Q: The target is the putative ribosomal protein YlxQ from Clostridiaceae: MVDKFLQFMGLIKRAGKLLEGYNKCEEAIRRNRVHFVIMSQDVSKNTWEKFLNYNDKYKVPVVKTIYTGEEIGNAIGSSEIKVVGVTDKNMGKALMNLLKKNEKL

The starting binder is a nanobody, numbered sequentially along its chain: QLQLVESGGGLVQAGGSLRLSCTASGSMSLAGWFRQGPGKEREFVAVIDASDGEAYYVDSVKGRFTISRDNAKNTLYLQMNSLKSEDTAVYYCAATSADSPDNRVYWGKGTRVTVSS

The predicted pose of the binder on its target:
Amino acid sequence: MVDKFLQFMGLIKRAGKLLEGYNKCEEAIRRNRVHFVIMSQDVSKNTWEKFLNYNDKYKVPVVKTIYTGEEIGNAIGSSEIKVVGVTDKNMGKALMNLLKKNEKL
Amino acid sequence: QLQLVESGGGLVQAGGSLRLSCTASGSMSLAGWFRQGPGKEREFVAVIDASDGEAYYVDSVKGRFTISRDNAKNTLYLQMNSLKSEDTAVYYCAATSADSPDNRVYWGKGTRVTVSS
């Protein structure tokens, strides 16, 4: 079974619209350049809580997924990554919709 | 090992239409079109979920471009209407395999679209 959520994340990276890591995502959120933030299952409590505050303040959707940081990194051809951000509005919406599909399965 | 071959590019006047095709060597899961214009970075154009046909587009092409697929032929299409000079680019087909557990993205070699004013 292929995982369309992880596959689309790889497409977003190849389009140059994926921010990889805590620092890049945090900086971009403050500049209103992020449309969707994805966090790994194993992201730290402090990081999760900080990005929840950004969700409230900047109205950027933030989701903690079932995928580990290793699974996210592997999907995009990288090392372990626990926070990624999507900088394209339409690709961000598509990725959120794919996540909702996976949760219903 | 999904192989993708694009066709349908060419020279067209502004306001005109072209239909791009991408034939895959196997079943696609997610499939889409990207483009790279002169002196620009590659950009997302459209993607379709092959299983249910749900499609997503970059804002600049909404209402003008339509992505579709024919699963029986393993073929992806991009109908481009009301073409503008800024649509000039090499268009690349990209897809993931429906038959592979990995998340690898496969790319075609591209087809050139030139929109003259």
């Amino acid at each position: 079974m292929v995982d369309k959520f992880l596959q689309f994340m790889g497409l977003i990276k190849r389009a140059g619209k994926l921010l990889e890591g805590y620092n890049k995502c945090e900086e971009a959120i403050r500049r209103n350049r992020v449309h969707f933030v994805i966090m790994s299952q194993d992201v730290s409590k402090n990081t999760w809580e900080k990005f929840l505050n950004y969700n409230d303040k900047y109205k950027v959707p933030v989701v903690k997924t079932i995928y580990t940081g290793e699974e996210i990194g592997n999907a995009i051809g990288s090392s372990e990554i626990k926070v990624v951000g999507v900088t394209d509005k339409n690709m961000g919406k598509a990725l959120m919709n794919l996540l909702k599909k996976n949760e219903k399965l | 090992q999904l192989q993708l071959v694009e066709s349908g590019g060419g020279l067209v006047q502004a306001g005109g239409s072209l239909r791009l095709s991408c034939t895959a060597s196997g079943s696609m899961s997610l499939a889409g079109w990207f483009r790279q214009g002169p002196g620009k970075e590659r950009e997302f154009v459209a993607v379709i979920d092959a299983s249910d046909g749900e499609a997503y587009y970059v804002d600049s092409v909404k209402g003008r471009f339509t992505i579709s697929r024919d699963n029986a032929k393993n073929t992806l299409y991009l109908q481009m209407n009301s073409l503008k000079s800024e649509d000039t680019a090499v268009y690349y087909c990209a897809a993931t395999s429906a038959d592979s557990p990995d998340n690898r993205v496969y790319w075609g070699k591209g087809t050139r679209v030139t929109v003259s004013s």

A: All structures and binding outcomes here are computed predictions, not measurements.

Q: The binder's D52 and E54, in CDR2, form salt bridges with target K101. With D52→Q and E54→Y, would predicted binding get stronger?

A: No, it would weaken, and the starting design remains the template. No reliable pose emerges, but removing negative charge beside the lysine is a plausible cause.

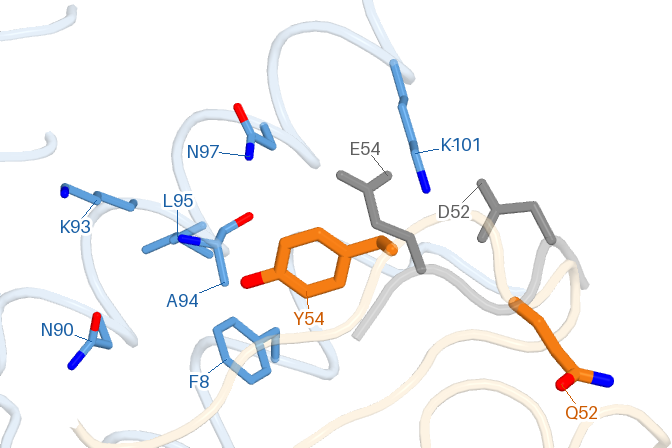
D52→Q and E54→Y are overlaid on the template's pose near target A94, N97 and K101, with old side chains gray, new ones orange and target residues blue. Dashes in these pictures mark polar contacts in a single prediction; the description keeps to bonds found in a majority of the models.

Q: Binder Y56 rests against target A94, and N103, in CDR3, against target Q7. Weaker or stronger with Y56→I and N103→K?

A: Weaker, as modelled. The variant cannot be placed with confidence, so contacts do not explain the loss.

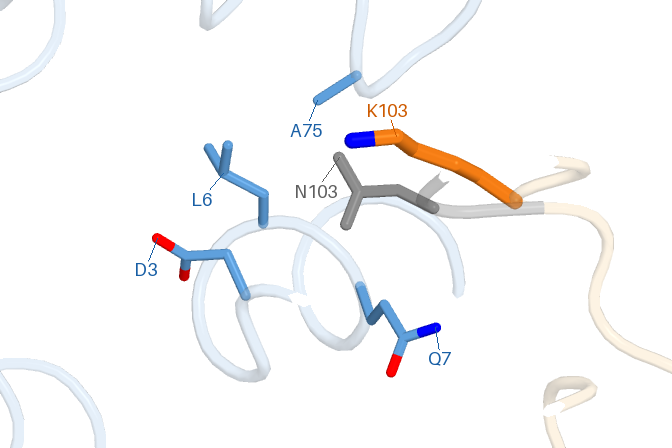
N103→K is shown with target D3, L6, Q7 and A75.

Q: Does a variant with Y56→K and P101→L gain or lose affinity? The tyrosine meets target A94, while the proline only grazes target V2.

A: It loses predicted affinity. Its pose is uncertain. Both replacements of Y56 accompany losses, hinting that the ring is useful, though neither comes alone.

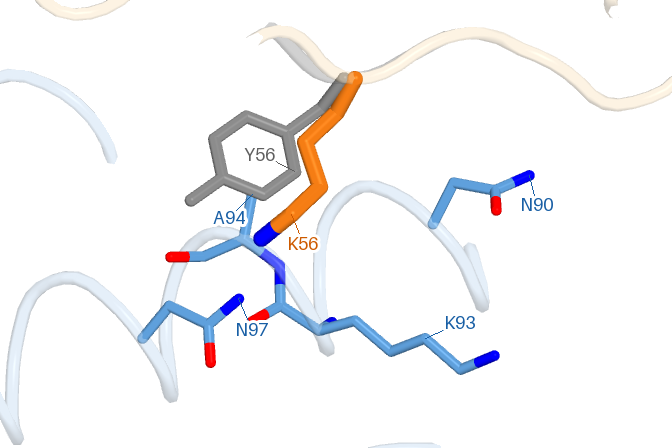
Y56→K is overlaid on the template's pose beside target K93, A94 and N97.

Q: Binder S51 hydrogen-bonds to target K4, and E54 pairs with target K101. S51→D with E54→S: gain, loss or wash?

A: A predicted gain, and this becomes the template. D51 forms a salt bridge with K4, S54 only brushes K101, and binder F44 picks up target F8. The new charge pair may outweigh the one surrendered, but the edits' contributions cannot be separated.

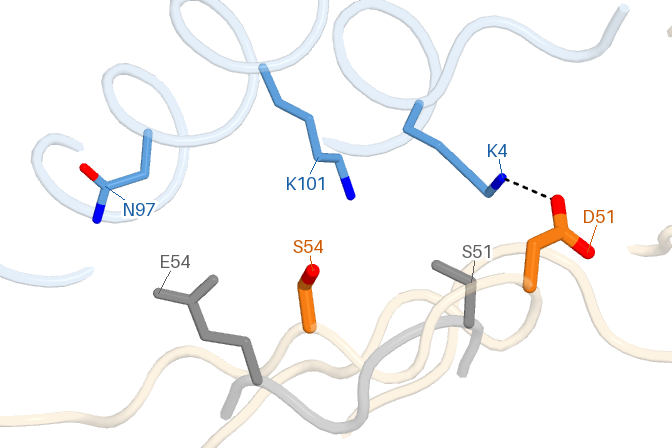
S51→D and E54→S appear with target K4, N97 and K101.

Q: Binder S29, in CDR1, and T96, in CDR3, hydrogen-bond to target Q7, and T96 also packs against it. What is the consequence of S29→T with T96→H?

A: Reduced binding is predicted. T29 keeps its hydrogen bond, while H96 bonds to Q7's backbone and contacts target Q7 and L11. Binder N103 gains a bond to the backbone of target A75, but binder L30 loses target K4. The bulkier histidine may shift the fit despite the added contacts.

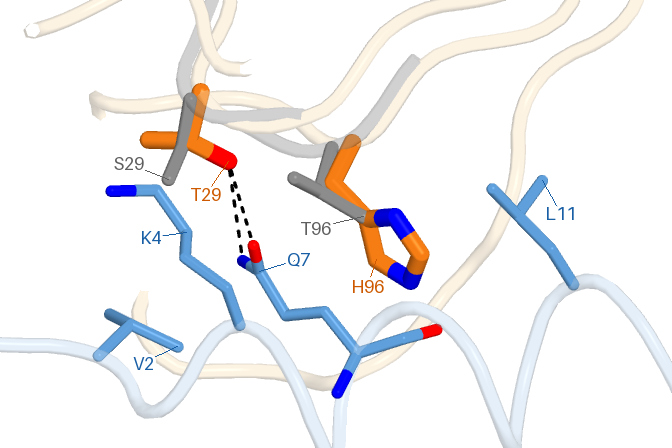
S29→T and T96→H appear with target K4, Q7 and L11.

Q: Binder D51 pairs with target K4, and S97 skims target Q7. Do D51→N and S97→L improve on the template?

A: No, computed binding declines. N51 hardly reaches K4, and L97 still only skims Q7. Asparagine resembles aspartate in size but is neutral, so the missing salt bridge is the likelier cause.

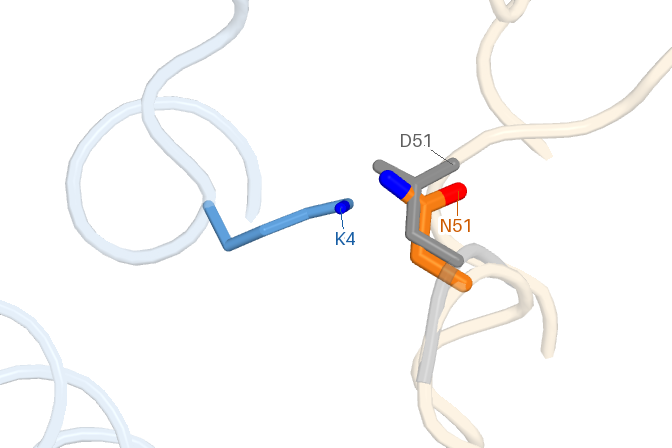
D51→N is shown beside target K4.

Q: Binder S29 bonds to target Q7, and D52 pairs with target K101. Would S29→E and D52→Y strengthen binding?

A: No, it is predicted to weaken greatly. There is no dependable pose to inspect. Losing the charge at 52 could contribute, as could crowding Q7 with a long glutamate.

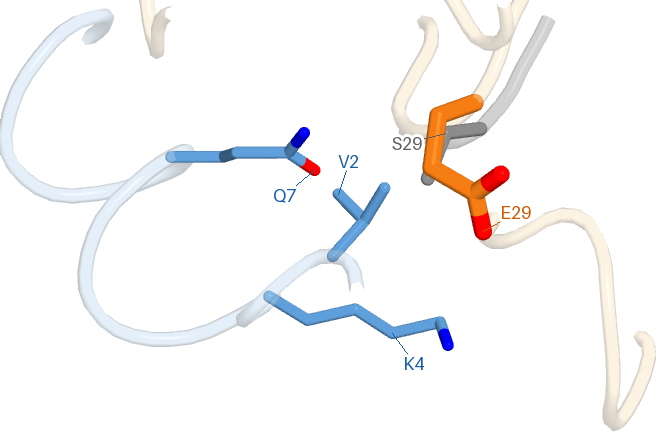
S29→E is shown with target V2, K4 and Q7.

Q: Binder D49 forms salt bridges with target K4 and K101, while S97 lightly touches target Q7. Weaker or stronger with D49→K and S97→T?

A: Far weaker in the prediction. The pose is unresolved, but a positive charge between two lysines would probably turn attraction into repulsion.

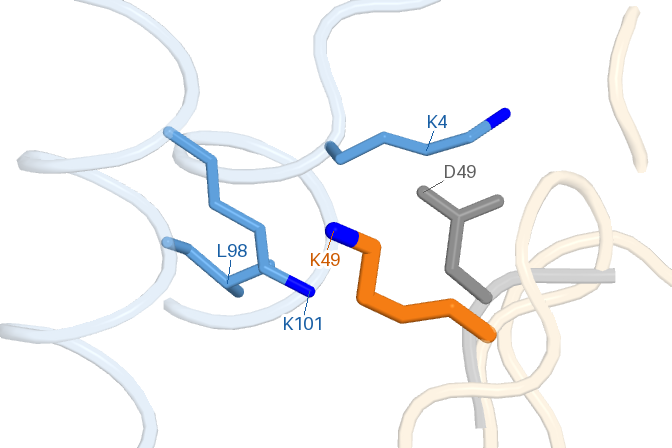
D49→K is shown with target K4, L98 and K101.

Q: Binder D52 pairs with target K101, and T96 bonds to and lies against target Q7. Do D52→Q and T96→S gain or lose affinity?

A: They lose a great deal of predicted affinity. No trustworthy pose results. Glutamine lacks the charge and serine lacks threonine's methyl group, and either omission might matter.

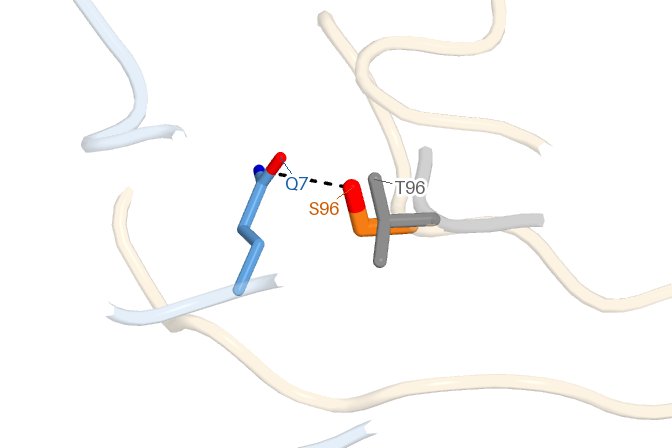
T96→S is shown beside target Q7.

Q: Binder S29 bonds to target Q7, and L30 nestles against target K4, Q7 and F8. S29→G with L30→I: gain, loss or wash?

A: A large modelled loss. G29 has no hydroxyl for the Q7 bond, I30 loses K4, and binder F44 leaves F8, although binder S54 gains a hydrogen bond to target K101. A looser backbone and a differently branched side chain may spoil the fit against this helix.

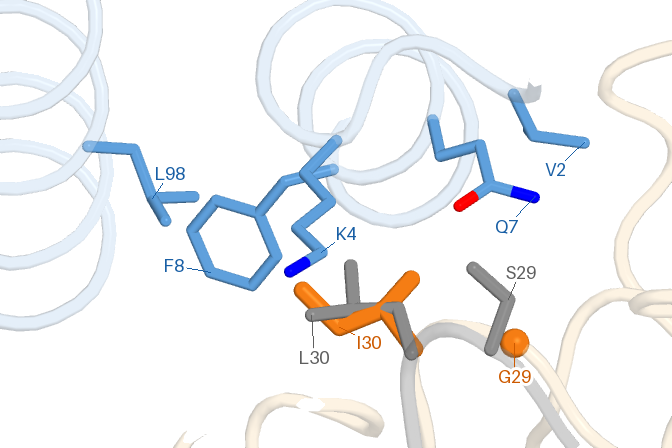
S29→G and L30→I appear with target K4, Q7 and F8.

Q: Binder D102 has no lasting target contact, and N103 leans on target Q7. What follows from D102→S with N103→Y?

A: Enhanced binding is predicted, and both edits enter the template. S102 still makes no steady contact, while Y103 spreads across target V2, L6, Q7 and A75. A ring covering this largely nonpolar patch is the likely benefit, though removing the charge at 102 could also help.

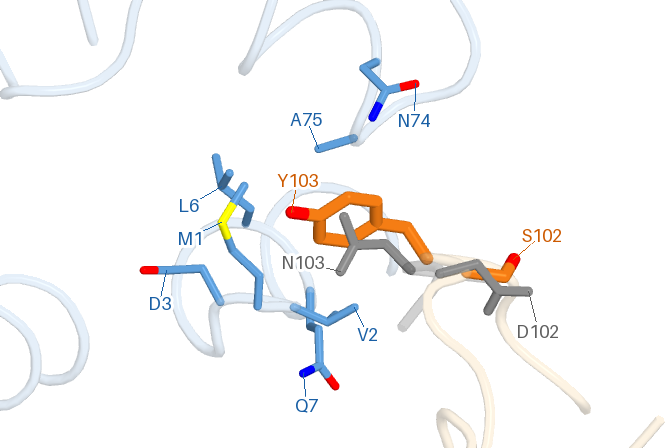
D102→S and N103→Y appear with target V2, L6, Q7 and A75.

Q: Binder V105, late in CDR3, sits against target L11 and R14. Does V105→N improve on the template?

A: Yes, modelled binding improves, and the edit is kept. N105 still contacts L11 and hydrogen-bonds to R14 and the backbone of target G10. Binder F44 gains target A94 and S54 bonds to target K101, while binder F34 loses L11. The amide probably satisfies polar groups that valine cannot.

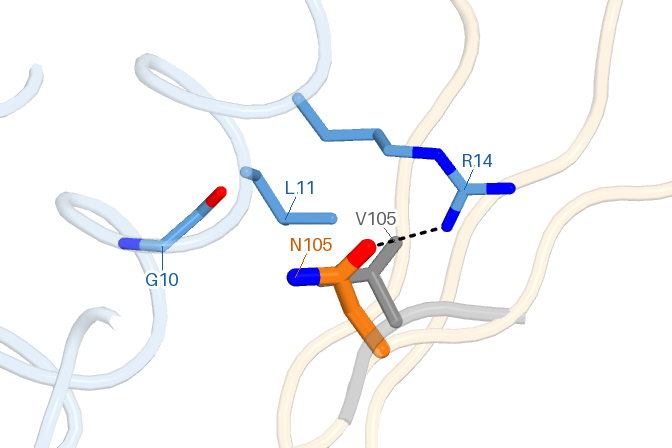
V105→N is shown with target G10, L11 and R14.

Q: Binder L30 contacts target K4, Q7 and F8, and N105 engages target G10, L11 and R14. Would L30→N and N105→D make binding stronger?

A: No, it is expected to be much weaker. N30 makes only glancing contacts. D105 forms a salt bridge with R14 but gives up G10 and L11. Binder F44 loses target F8 and A94, and binder E41 loses its salt bridge to target K17. A polar residue beside F8 plausibly hurts, though either edit could be responsible.

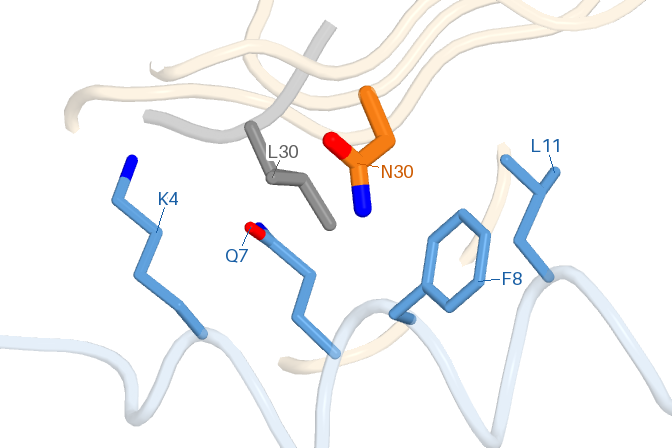
L30→N is shown with target K4, Q7, F8 and L11.

Q: Binder D51 pairs with target K4, and Y103 covers target V2, L6, Q7 and A75. Weaker or stronger with D51→A and Y103→L?

A: Weaker, by prediction. L103 reaches the same residues as the tyrosine, whereas A51 scarcely meets K4. That again suggests the salt bridge matters, without proving leucine equal to tyrosine.

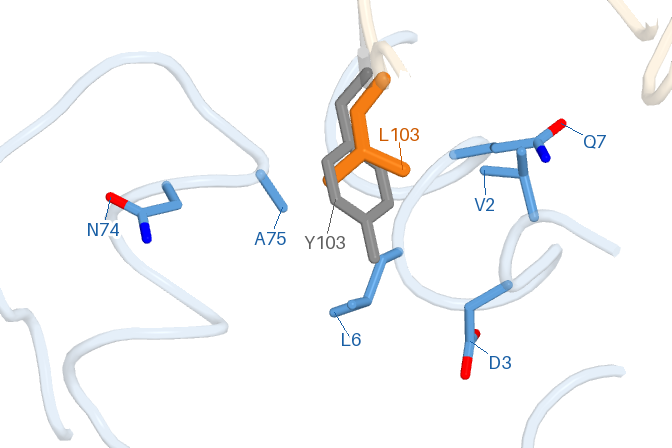
Y103→L is shown with target V2, L6, Q7 and A75.

Q: Does D52→L alone gain or lose affinity, given that aspartate's salt bridge to target K101?

A: Predicted affinity falls sharply. L52 makes little contact with K101, and binder D49 loses its own bridge to that lysine. D52 seems to hold K101 within a network of charges, which would also fit the losses in the variants carrying glutamine or tyrosine here.

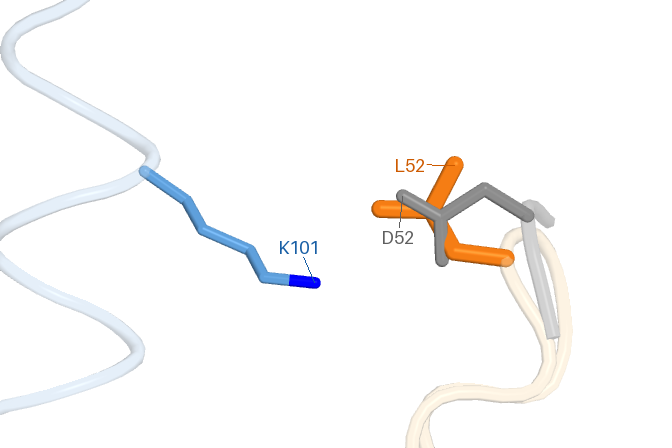
D52→L is shown beside target K101.

Q: Binder D49 bridges target K4 and K101, and S54 hydrogen-bonds to the latter. D49→E with S54→T: gain, loss or wash?

A: A large predicted loss. T54 keeps the hydrogen bond. E49 still pairs with K101 and now lies against target L98, but it loses K4. The charge is unchanged, so glutamate's extra length is the likely problem, although the edit is not isolated.

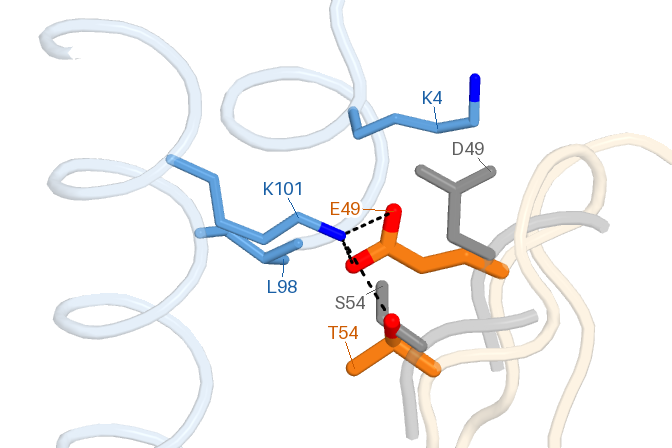
D49→E and S54→T appear with target K4, L98 and K101.

Q: Which design is best overall?

A: The one carrying S51→D, E54→S, D102→S, N103→Y and V105→N, predicted to bind far better than the start: QLQLVESGGGLVQAGGSLRLSCTASGSMSLAGWFRQGPGKEREFVAVIDADDGSAYYVDSVKGRFTISRDNAKNTLYLQMNSLKSEDTAVYYCAATSADSPSYRNYWGKGTRVTVSS

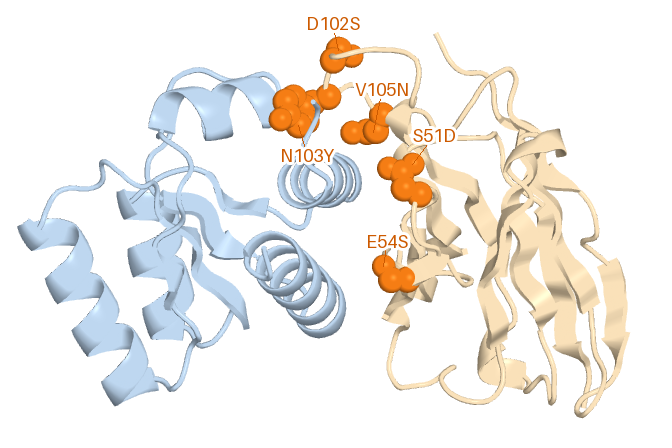
The final complex shows the target in pale blue and the binder in pale orange, with side chains that differ from the start as orange spheres.

Q: What does this target want from a binder?

A: The predictions favor aspartates at binder positions 49, 51 and 52, facing target K4 and K101, with the most direct evidence for D52. A neutral serine can serve at 54. Along the target helix bearing Q7 and F8, they favor the binder's small hydrogen-bonding S29 and T96 and its hydrophobic L30, supported by framework F44. Binder Y56 is best left against target A94. In CDR3, they favor tyrosine at 103 over target V2, L6 and A75, and asparagine at 105 for target G10 and R14.

They argue against neutralizing, reversing or lengthening the aspartates, changing leucine 30, or adding bulk at 29 and 96. Apart from D52 and N105, these preferences rest on paired edits or modelled contacts alone, so they are less certain.